# Nanobody variants against a cyclophilin-like domain-containing protein

The target is a cyclophilin-like domain-containing protein from Gammaproteobacteria.

Target sequence, possibly one domain of the protein: MKVNMKVNQQVYRIELSDTPAARAFAQTLPVTLKMDDLNRNEKFAELAQALPTREARAGTIHAGDIMLYGTQTLVVFYQTFSSDYRYTPLGKIVAPDGLEAGLGEGTAEVTFY

Starting nanobody, numbered sequentially rather than by an antibody scheme: EVQLVESGGGLVQPGGSLTLSCAASGFTFSSYVMAWYRQAPGKKRELVAGISTGGRTIYMDSVKGRFTISRDNAKNSVYLQMNSLRAEDTAVYYCATAKRKNLELGRRPDFWMLWGQGTLVTVSS

Backbone model:
Amino acid sequence: MKVNMKVNQQVYRIELSDTPAARAFAQTLPVTLKMDDLNRNEKFAELAQALPTREARAGTIHAGDIMLYGTQTLVVFYQTFSSDYRYTPLGKIVAPDGLEAGLGEGTAEVTFY
Amino acid sequence: EVQLVESGGGLVQPGGSLTLSCAASGFTFSSYVMAWYRQAPGKKRELVAGISTGGRTIYMDSVKGRFTISRDNAKNSVYLQMNSLRAEDTAVYYCATAKRKNLELGRRPDFWMLWGQGTLVTVSS
Repeated sequence: MKVNMKVNQQVYRIELSDTPAARAFAQTLPVTLKMDDLNRNEKFAELAQALPTREARAGTIHAGDIMLYGTQTLVVFYQTFSSDYRYTPLGKIVAPDGLEAGLGEGTAEVTFY
Repeated sequence: EVQLVESGGGLVQPGGSLTLSCAASGFTFSSYVMAWYRQAPGKKRELVAGISTGGRTIYMDSVKGRFTISRDNAKNSVYLQMNSLRAEDTAVYYCATAKRKNLELGRRPDFWMLWGQGTLVTVSS
């Protein structure tokens, strides 16, 4: 299942997983979120409603990965790194090159559709 | 200039009670989420309780029903009431803050932007 992410006139293609969490996320679209930066490796925002979860340890996170933290926190990663935290995977950005620059510093206004 | 100062730690017997306080200065306290973390000897730092700007709370499972986090925005302070203390509650307790609205990510130690120096709680006979 494919959806889009738009930020600052840039559009990224997202391939969503075939999972209950990813389907539930897709049903909330379109949505515009103010996403805050964390640790210069991810942007995050709270969703309007909780999604079904199937948490697992992340292991290696890759730039472009999109995950749910807890029940309602959407996370877009723009760096590749190891993590012991638990997430529900949602999908990934198909071509994440330049994603950090596209998201910009600090808070970004991001539209999923 | 932005500071968090914990107080209220000490030695207490099992089953006892203790109130921790964290005084904040140098920022608009009402715009910040607050938490208590603890670190027991040889263990990693873990979330005990968190409180959002709007007063929503989260707790680690082992302290639910025994510990209560609260905030007083007029006094720029956050509190942790600890009842029915157990030996496993022995730890250094840290106050933490971040200027964010999301509380769920507060279970991650790397979420927090500022930490206090800690106050020791010892639960022992």

All structures and binding outcomes here are computational predictions, and none has been measured.

## Trial 1

Q: What does G106M, in the binder's CDR3 loop, do to the starting design?

A: It is predicted to strengthen binding, and the variant becomes the current lead. Neither Gly106 nor Met106 holds a steady contact with the target, but the binder's neighbouring Leu105 gains packing against target Leu38. Replacing a flexible glycine may restrict the loop's shape, so the benefit is probably indirect.

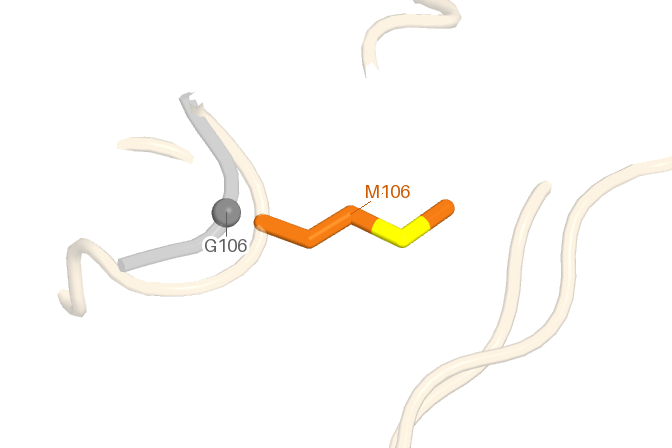
G106M, with no target residue near enough to draw; close-ups show the old side chain in gray, the new one in orange and target residues in blue. Here and below, any dashes link polar atoms that lie close in one sampled model; some don't hold up in repeat predictions, and the text doesn't count them.

## Trial 2

Q: How does K101N, which removes a positive charge from CDR3, compare with the current lead?

A: It ranks higher and is carried forward with G106M. Lys101 only grazes target Asp36 and Phe44, and Asn101 has no lasting contact. Elsewhere, the binder's Pro109 gains packing against target Tyr85, and its Asp110 gains a backbone hydrogen bond to that tyrosine. Binder Phe111 takes over from Leu105 against target Leu38. The swap seems to act through the seating of the loop.

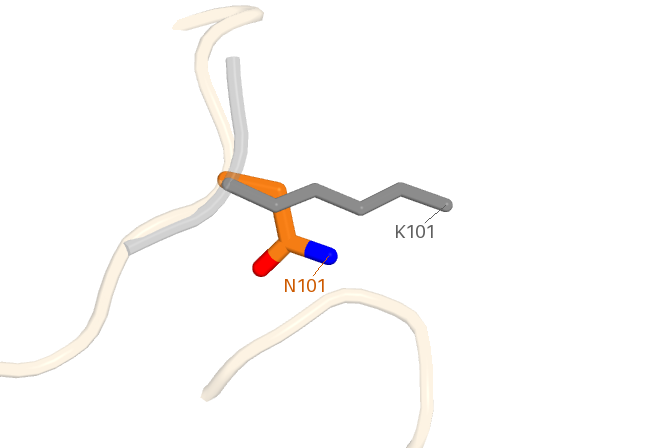
K101N, with no target residue near enough to draw.

## Trial 3

Q: What follows from N102L, which trades a CDR3 amide for a hydrocarbon of similar size?

A: A large predicted loss follows, and the lead stands. Asn102 rests against target Phe44 and hydrogen-bonds to target Thr73, both in strands. With leucine, the binder cannot be placed reliably. Leucine could suit an aromatic ring, but its side chain cannot hydrogen-bond, which may be the problem.

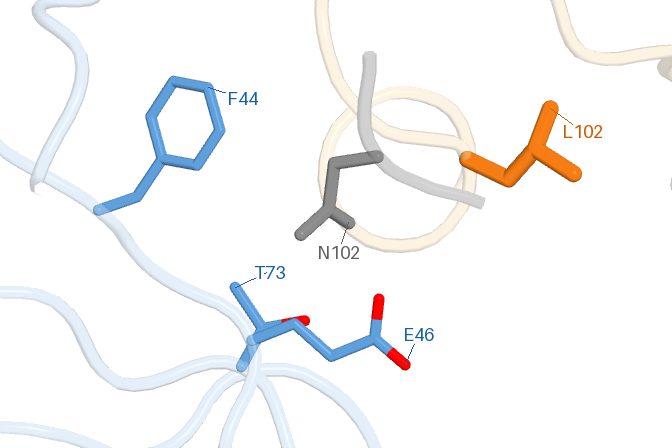
N102L overlaid on the earlier design's pose, with target Phe44, Glu46 and Thr73.

## Trial 4

Q: How does a smaller side chain fare there, in N102A?

A: It ranks far lower and is dropped. Ala102 still touches target Phe44 but loses the hydrogen bond to Thr73. The contacts that binder Pro109, Asp110 and Phe111 gained in trial 2 also disappear, and a new backbone hydrogen bond from binder Leu103 to target Glu46 does not compensate. Packing alone appears insufficient at position 102.

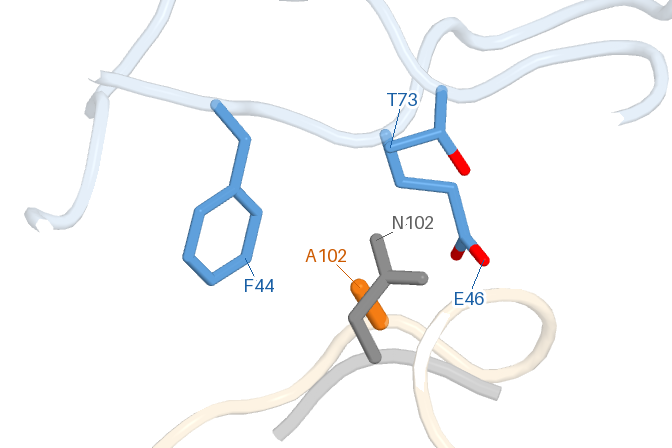
N102A beside target Phe44, Glu46 and Thr73.

## Trial 5

Q: What is the effect of E104I, in the middle of CDR3?

A: The swap is predicted to weaken binding greatly, so Glu104 stays. The glutamate lies against target Tyr69, Gly70 and Thr71. It hydrogen-bonds to the backbone of Thr71, Gln72 and Thr73, and to the side chains of those threonines. A carboxylate suits such a cluster of backbone amides and hydroxyls. Isoleucine's side chain cannot accept hydrogen bonds, which probably explains why the variant has no dependable pose.

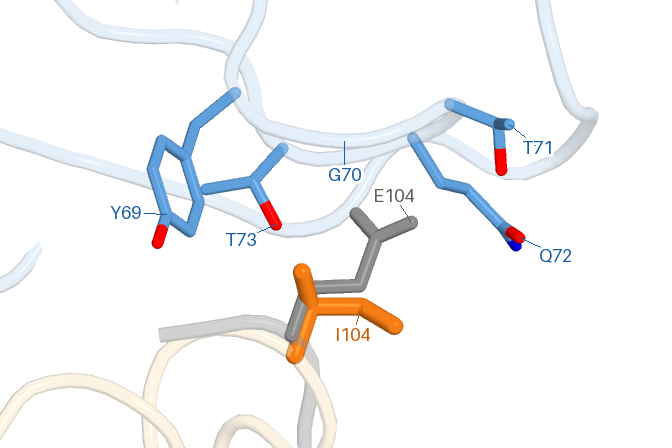
E104I with target Tyr69, Gly70, Thr71, Gln72 and Thr73.

## Trial 6

Q: Where does R108S, further along CDR3, rank?

A: It ranks far below the lead, which is unchanged. Arg108 forms a salt bridge with target Glu42, lies against Tyr69 and Tyr85, and hydrogen-bonds to Tyr87. Serine is uncharged and presumably too short to span these target residues. The variant's position on the target is uncertain.

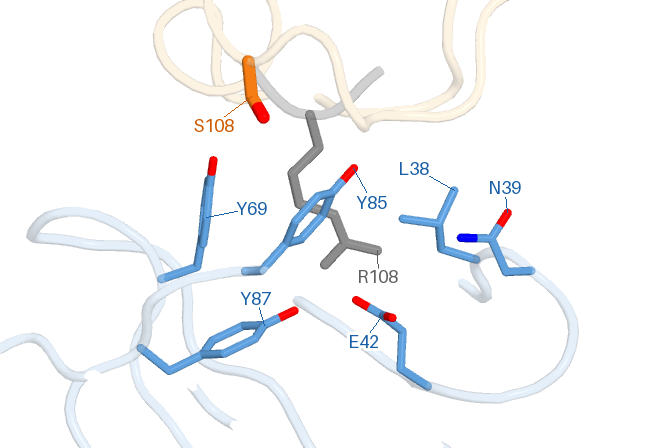
R108S among target Leu38, Asn39, Glu42, Tyr69, Tyr85 and Tyr87.

## Trial 7

Q: What happens when L105H puts a polar ring into CDR3?

A: Predicted binding falls sharply, and the swap is set aside. Leu105 sits against Phe44, Tyr69 and Thr73, a largely aromatic patch on the target's strands. No trustworthy complex emerges with histidine, suggesting that this patch prefers a nonpolar partner.

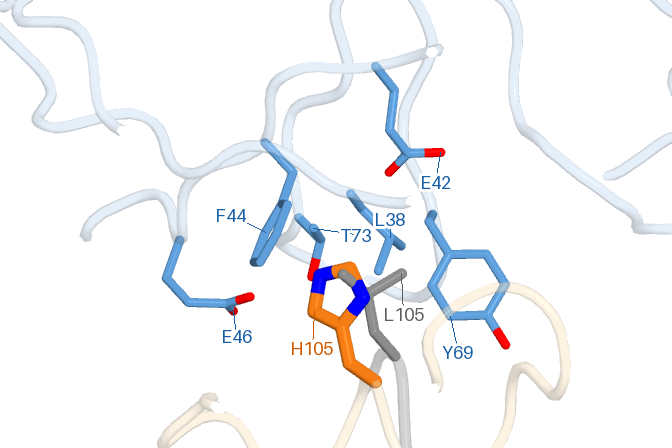
L105H with target Leu38, Glu42, Phe44, Glu46, Tyr69 and Thr73.

## Trial 8

Q: How does the lead respond to D110P, late in CDR3?

A: The result is a large predicted loss, so Asp110 is retained. In the lead it makes backbone and side-chain hydrogen bonds with the target's loop residues Asn39 and Tyr85, and also leans on Tyr85. The proline variant finds no convincing placement. Proline removes the carboxylate and the backbone NH while constraining the chain, and any of these changes could be responsible.

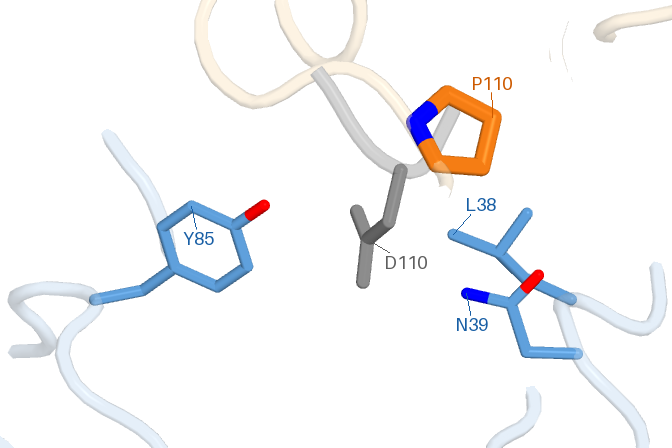
D110P overlaid on the earlier design's pose, with target Leu38, Asn39 and Tyr85.

## Trial 9

Q: What does N101I, a change from polar to hydrophobic in CDR3, do?

A: It is predicted to weaken binding severely, and Asn101 remains. The asparagine has no steady target contact, yet isoleucine leaves the binder without a reliable pose, so direct contacts do not explain the result. Since both lysine and asparagine allow a modelled interface, the loop may tolerate polar residues here better than a hydrophobic, beta-branched one.

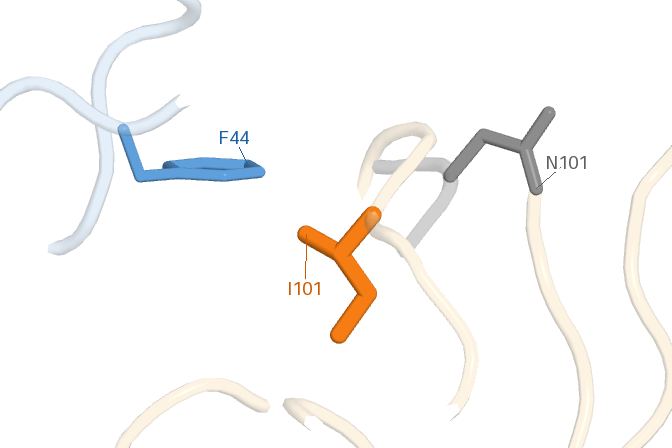
N101I near target Phe44.

## Trial 10

Q: How does N102W, which introduces a bulky aromatic side chain, compare?

A: It ranks far lower and is not kept. Asn102's packing against target Phe44 and hydrogen bond to Thr73 give way to an uncertain placement. Tryptophan may crowd the site, but size alone cannot also account for leucine and alanine. What all three lack is the compact amide.

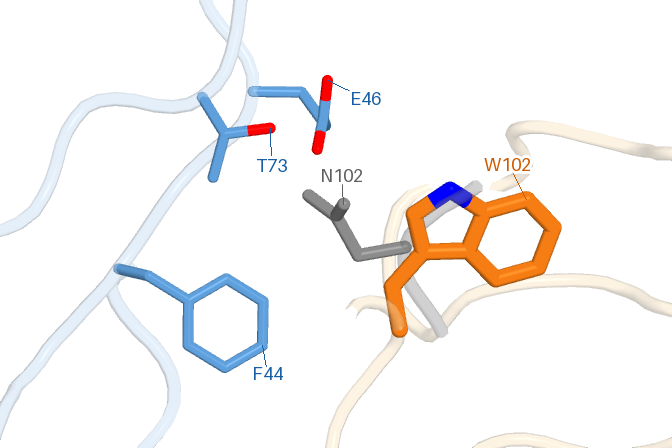
N102W beside target Phe44, Glu46 and Thr73.

## Trial 11

Q: What comes of R100Q, near the start of CDR3?

A: It brings a predicted gain and joins G106M and K101N in the current lead. Arg100 lies against target Leu38 and Phe44. Gln100 keeps that packing and adds a hydrogen bond to the backbone of target Asp37, a contact that arginine makes in the starting design but not in the outgoing lead. Meanwhile, binder Asp110 loses its side-chain hydrogen bond to target Tyr85. A neutral amide may sit beside hydrophobic residues more comfortably than a charge does, while still reaching the backbone.

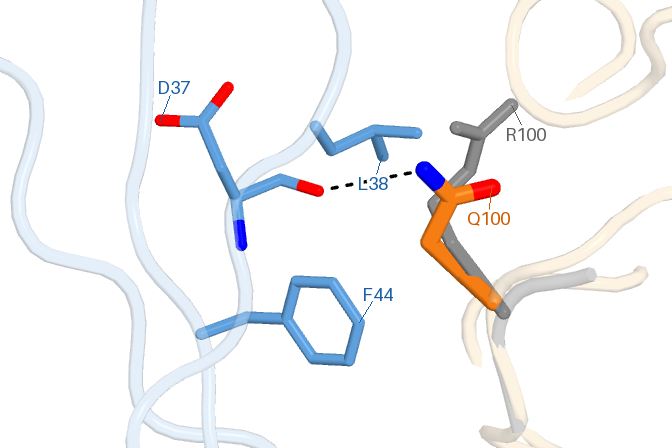
R100Q with target Asp37, Leu38 and Phe44.

## Trial 12

Q: With Gln100 in the binder, how does N102A fare?

A: It again ranks far lower, and the lead holds. This time the binder shifts, and Ala102 meets target Tyr85 instead of Phe44 and Thr73. Binder Gln100 loses its packing against target Leu38, Glu104 its hydrogen bond to the backbone of target Thr73, and Asp110 its backbone hydrogen bond to target Asn39. This suggests that Asn102 helps align the whole loop.

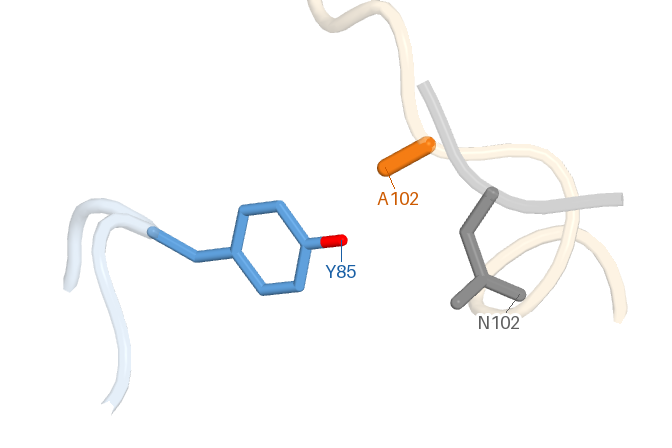
N102A with target Tyr85, the old binder overlaid on the variant's pose.

## Trial 13

Q: What does E104I do in the lead that carries Gln100?

A: A large predicted loss rules it out here too. Glu104 lies against target Gly70 and Thr71 and keeps its hydrogen bonds along Thr71 to Thr73, whereas the isoleucine variant cannot be positioned with confidence. The change at position 100 does not appear to reduce the reliance on this network.

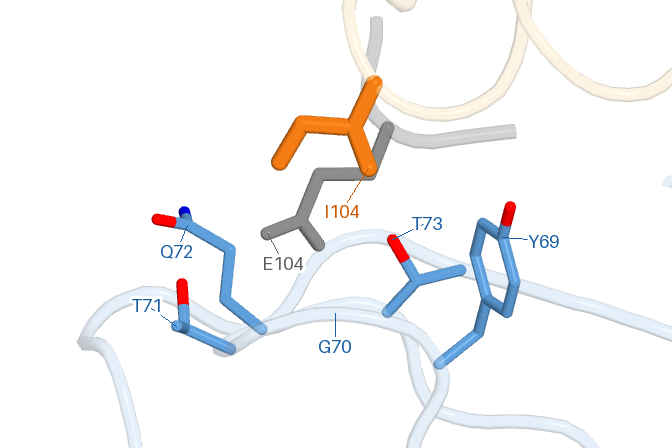
E104I beside target Tyr69, Gly70, Thr71, Gln72 and Thr73.

## Trial 14

Q: Where does E104Y, offering a ring and a hydroxyl, rank?

A: It ranks far lower, so glutamate is kept. The tyrosine variant has no credible bound arrangement. Tyrosine can hydrogen-bond, but a neutral hydroxyl on a long, rigid side chain probably cannot reproduce the carboxylate's bonds with target Thr71, Gln72 and Thr73.

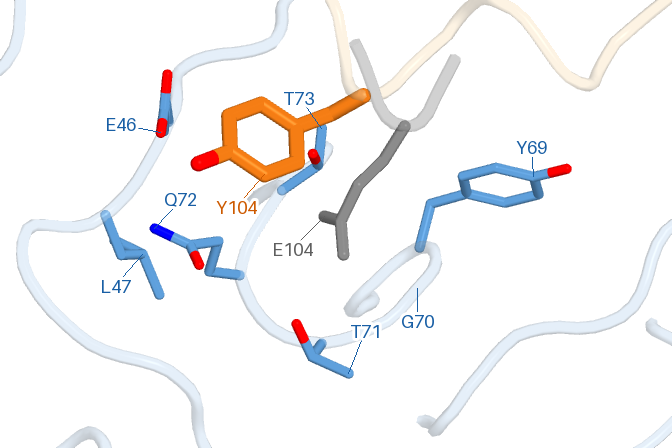
E104Y overlaid on the earlier design's pose, with target Glu46, Leu47 and Tyr69 through Thr73.

## Trial 15

Q: What is the effect of P109L, which replaces the proline in CDR3?

A: Predicted binding is about the same, and the lead keeps Pro109. Proline rests against target Tyr85, while Leu109 makes a backbone hydrogen bond to that residue. One interaction may roughly offset the other, and proline's rigidity does not seem essential here.

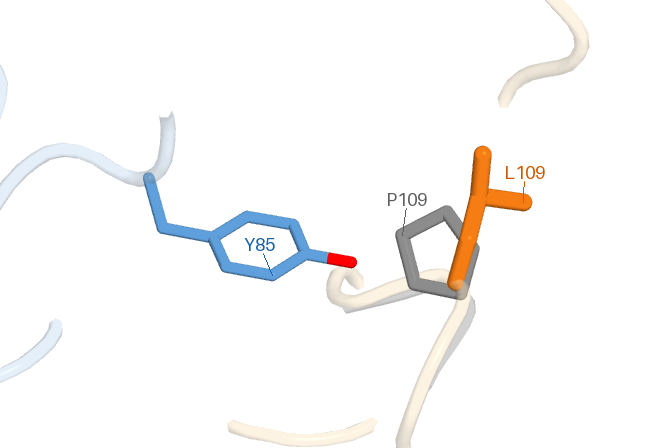
P109L next to target Tyr85.

## Trial 16

Q: How does F111L, an exchange of hydrophobic residues late in CDR3, turn out?

A: It is predicted to weaken binding greatly and is discarded. Phe111 packs against target Leu38, and with leucine the binder's placement becomes unreliable. That contact alone hardly explains so large an effect. The aromatic ring may also support the fold of the loop.

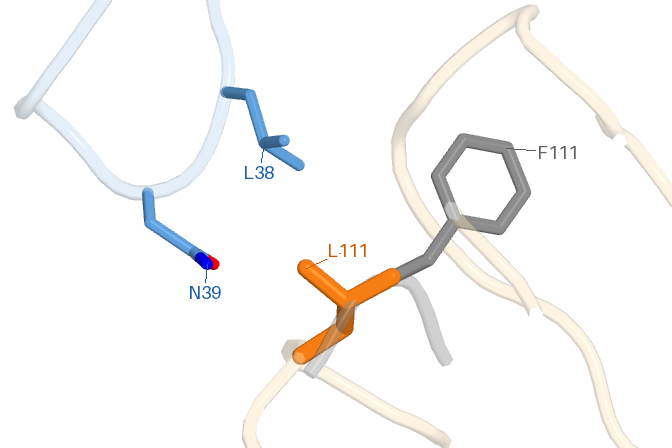
F111L near target Leu38 and Asn39.

## Trial 17

Q: What happens with E104L, whose side chain branches further out than isoleucine's?

A: The variant ranks far lower, leaving the lead as it is. Leucine cannot supply Glu104's hydrogen bonds to the target stretch from Thr71 to Thr73, and no well-defined pose is found. Isoleucine, tyrosine and leucine differ in shape but share an outcome, which points to the missing carboxylate.

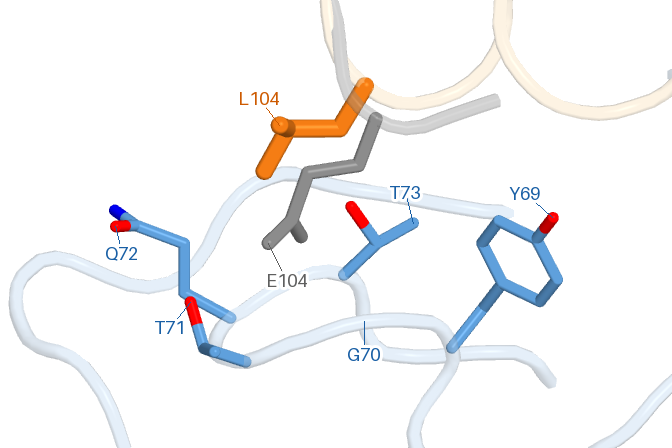
E104L overlaid on the earlier design's pose, with target Tyr69 through Thr73.

## Trial 18

Q: What follows when L105K adds a positive charge to CDR3?

A: The predicted loss is large, and Leu105 stays. Leucine fits against target Phe44, Tyr69 and Thr73, while the lysine variant has no settled placement. As with histidine, the likely cost is burying a polar group where a hydrocarbon fits.

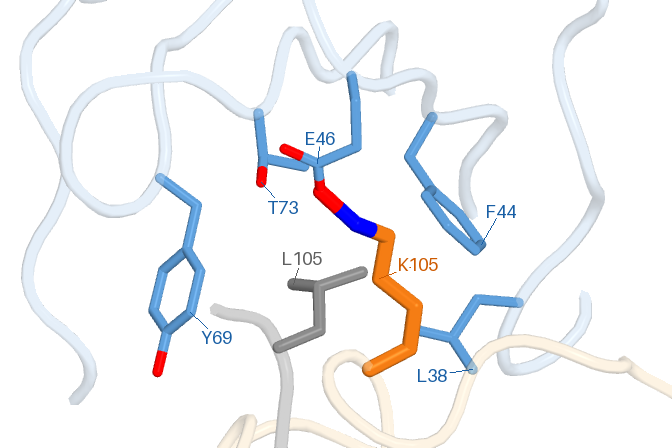
L105K with target Leu38, Phe44, Glu46, Tyr69 and Thr73.

## What the predictions favor

The best design overall carries R100Q, K101N and G106M. It ranks far higher than the start, and its interface is predicted with confidence.

Final sequence: EVQLVESGGGLVQPGGSLTLSCAASGFTFSSYVMAWYRQAPGKKRELVAGISTGGRTIYMDSVKGRFTISRDNAKNSVYLQMNSLRAEDTAVYYCATAKQNNLELMRRPDFWMLWGQGTLVTVSS

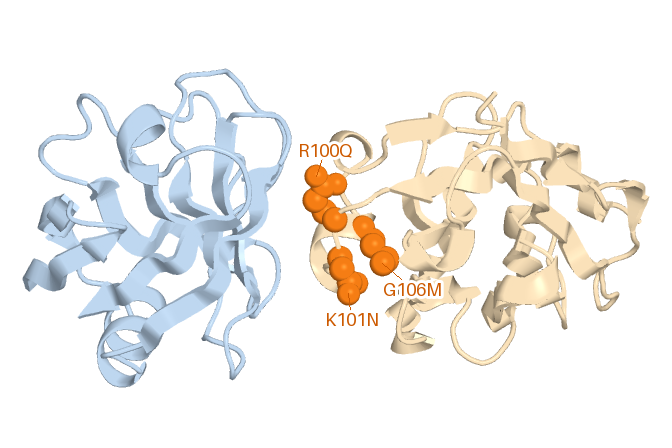
The whole final complex, with the target in pale blue, the binder in pale orange and the side chains that differ from the start as orange spheres.

CDR3 carries nearly all of the modelled interface, helped by a salt bridge from Arg56 in CDR2 to target Glu46 that no trial tests. The predictions favor specific polar partners on the binder: Glu104 for the backbone and hydroxyls of target Thr71 to Thr73, Asn102 for target Thr73 and Phe44, Arg108 for target Glu42 and the nearby tyrosines, and Asp110 for target Asn39 and Tyr85. For nonpolar packing, they favor Leu105 against target Phe44 and Tyr69, and the aromatic Phe111 against target Leu38.

At binder position 100, neutral glutamine is preferred to arginine beside target Asp37, Leu38 and Phe44. The binder's Asn101 and Met106 are favored without steady contacts of their own, probably because they shape the loop, and position 109 accepts proline or leucine. The changes to avoid, by these predictions, are hydrophobic replacements at 101, 102 or 104, polar or charged ones at 105, a short neutral side chain at 108, proline at 110 and leucine at 111.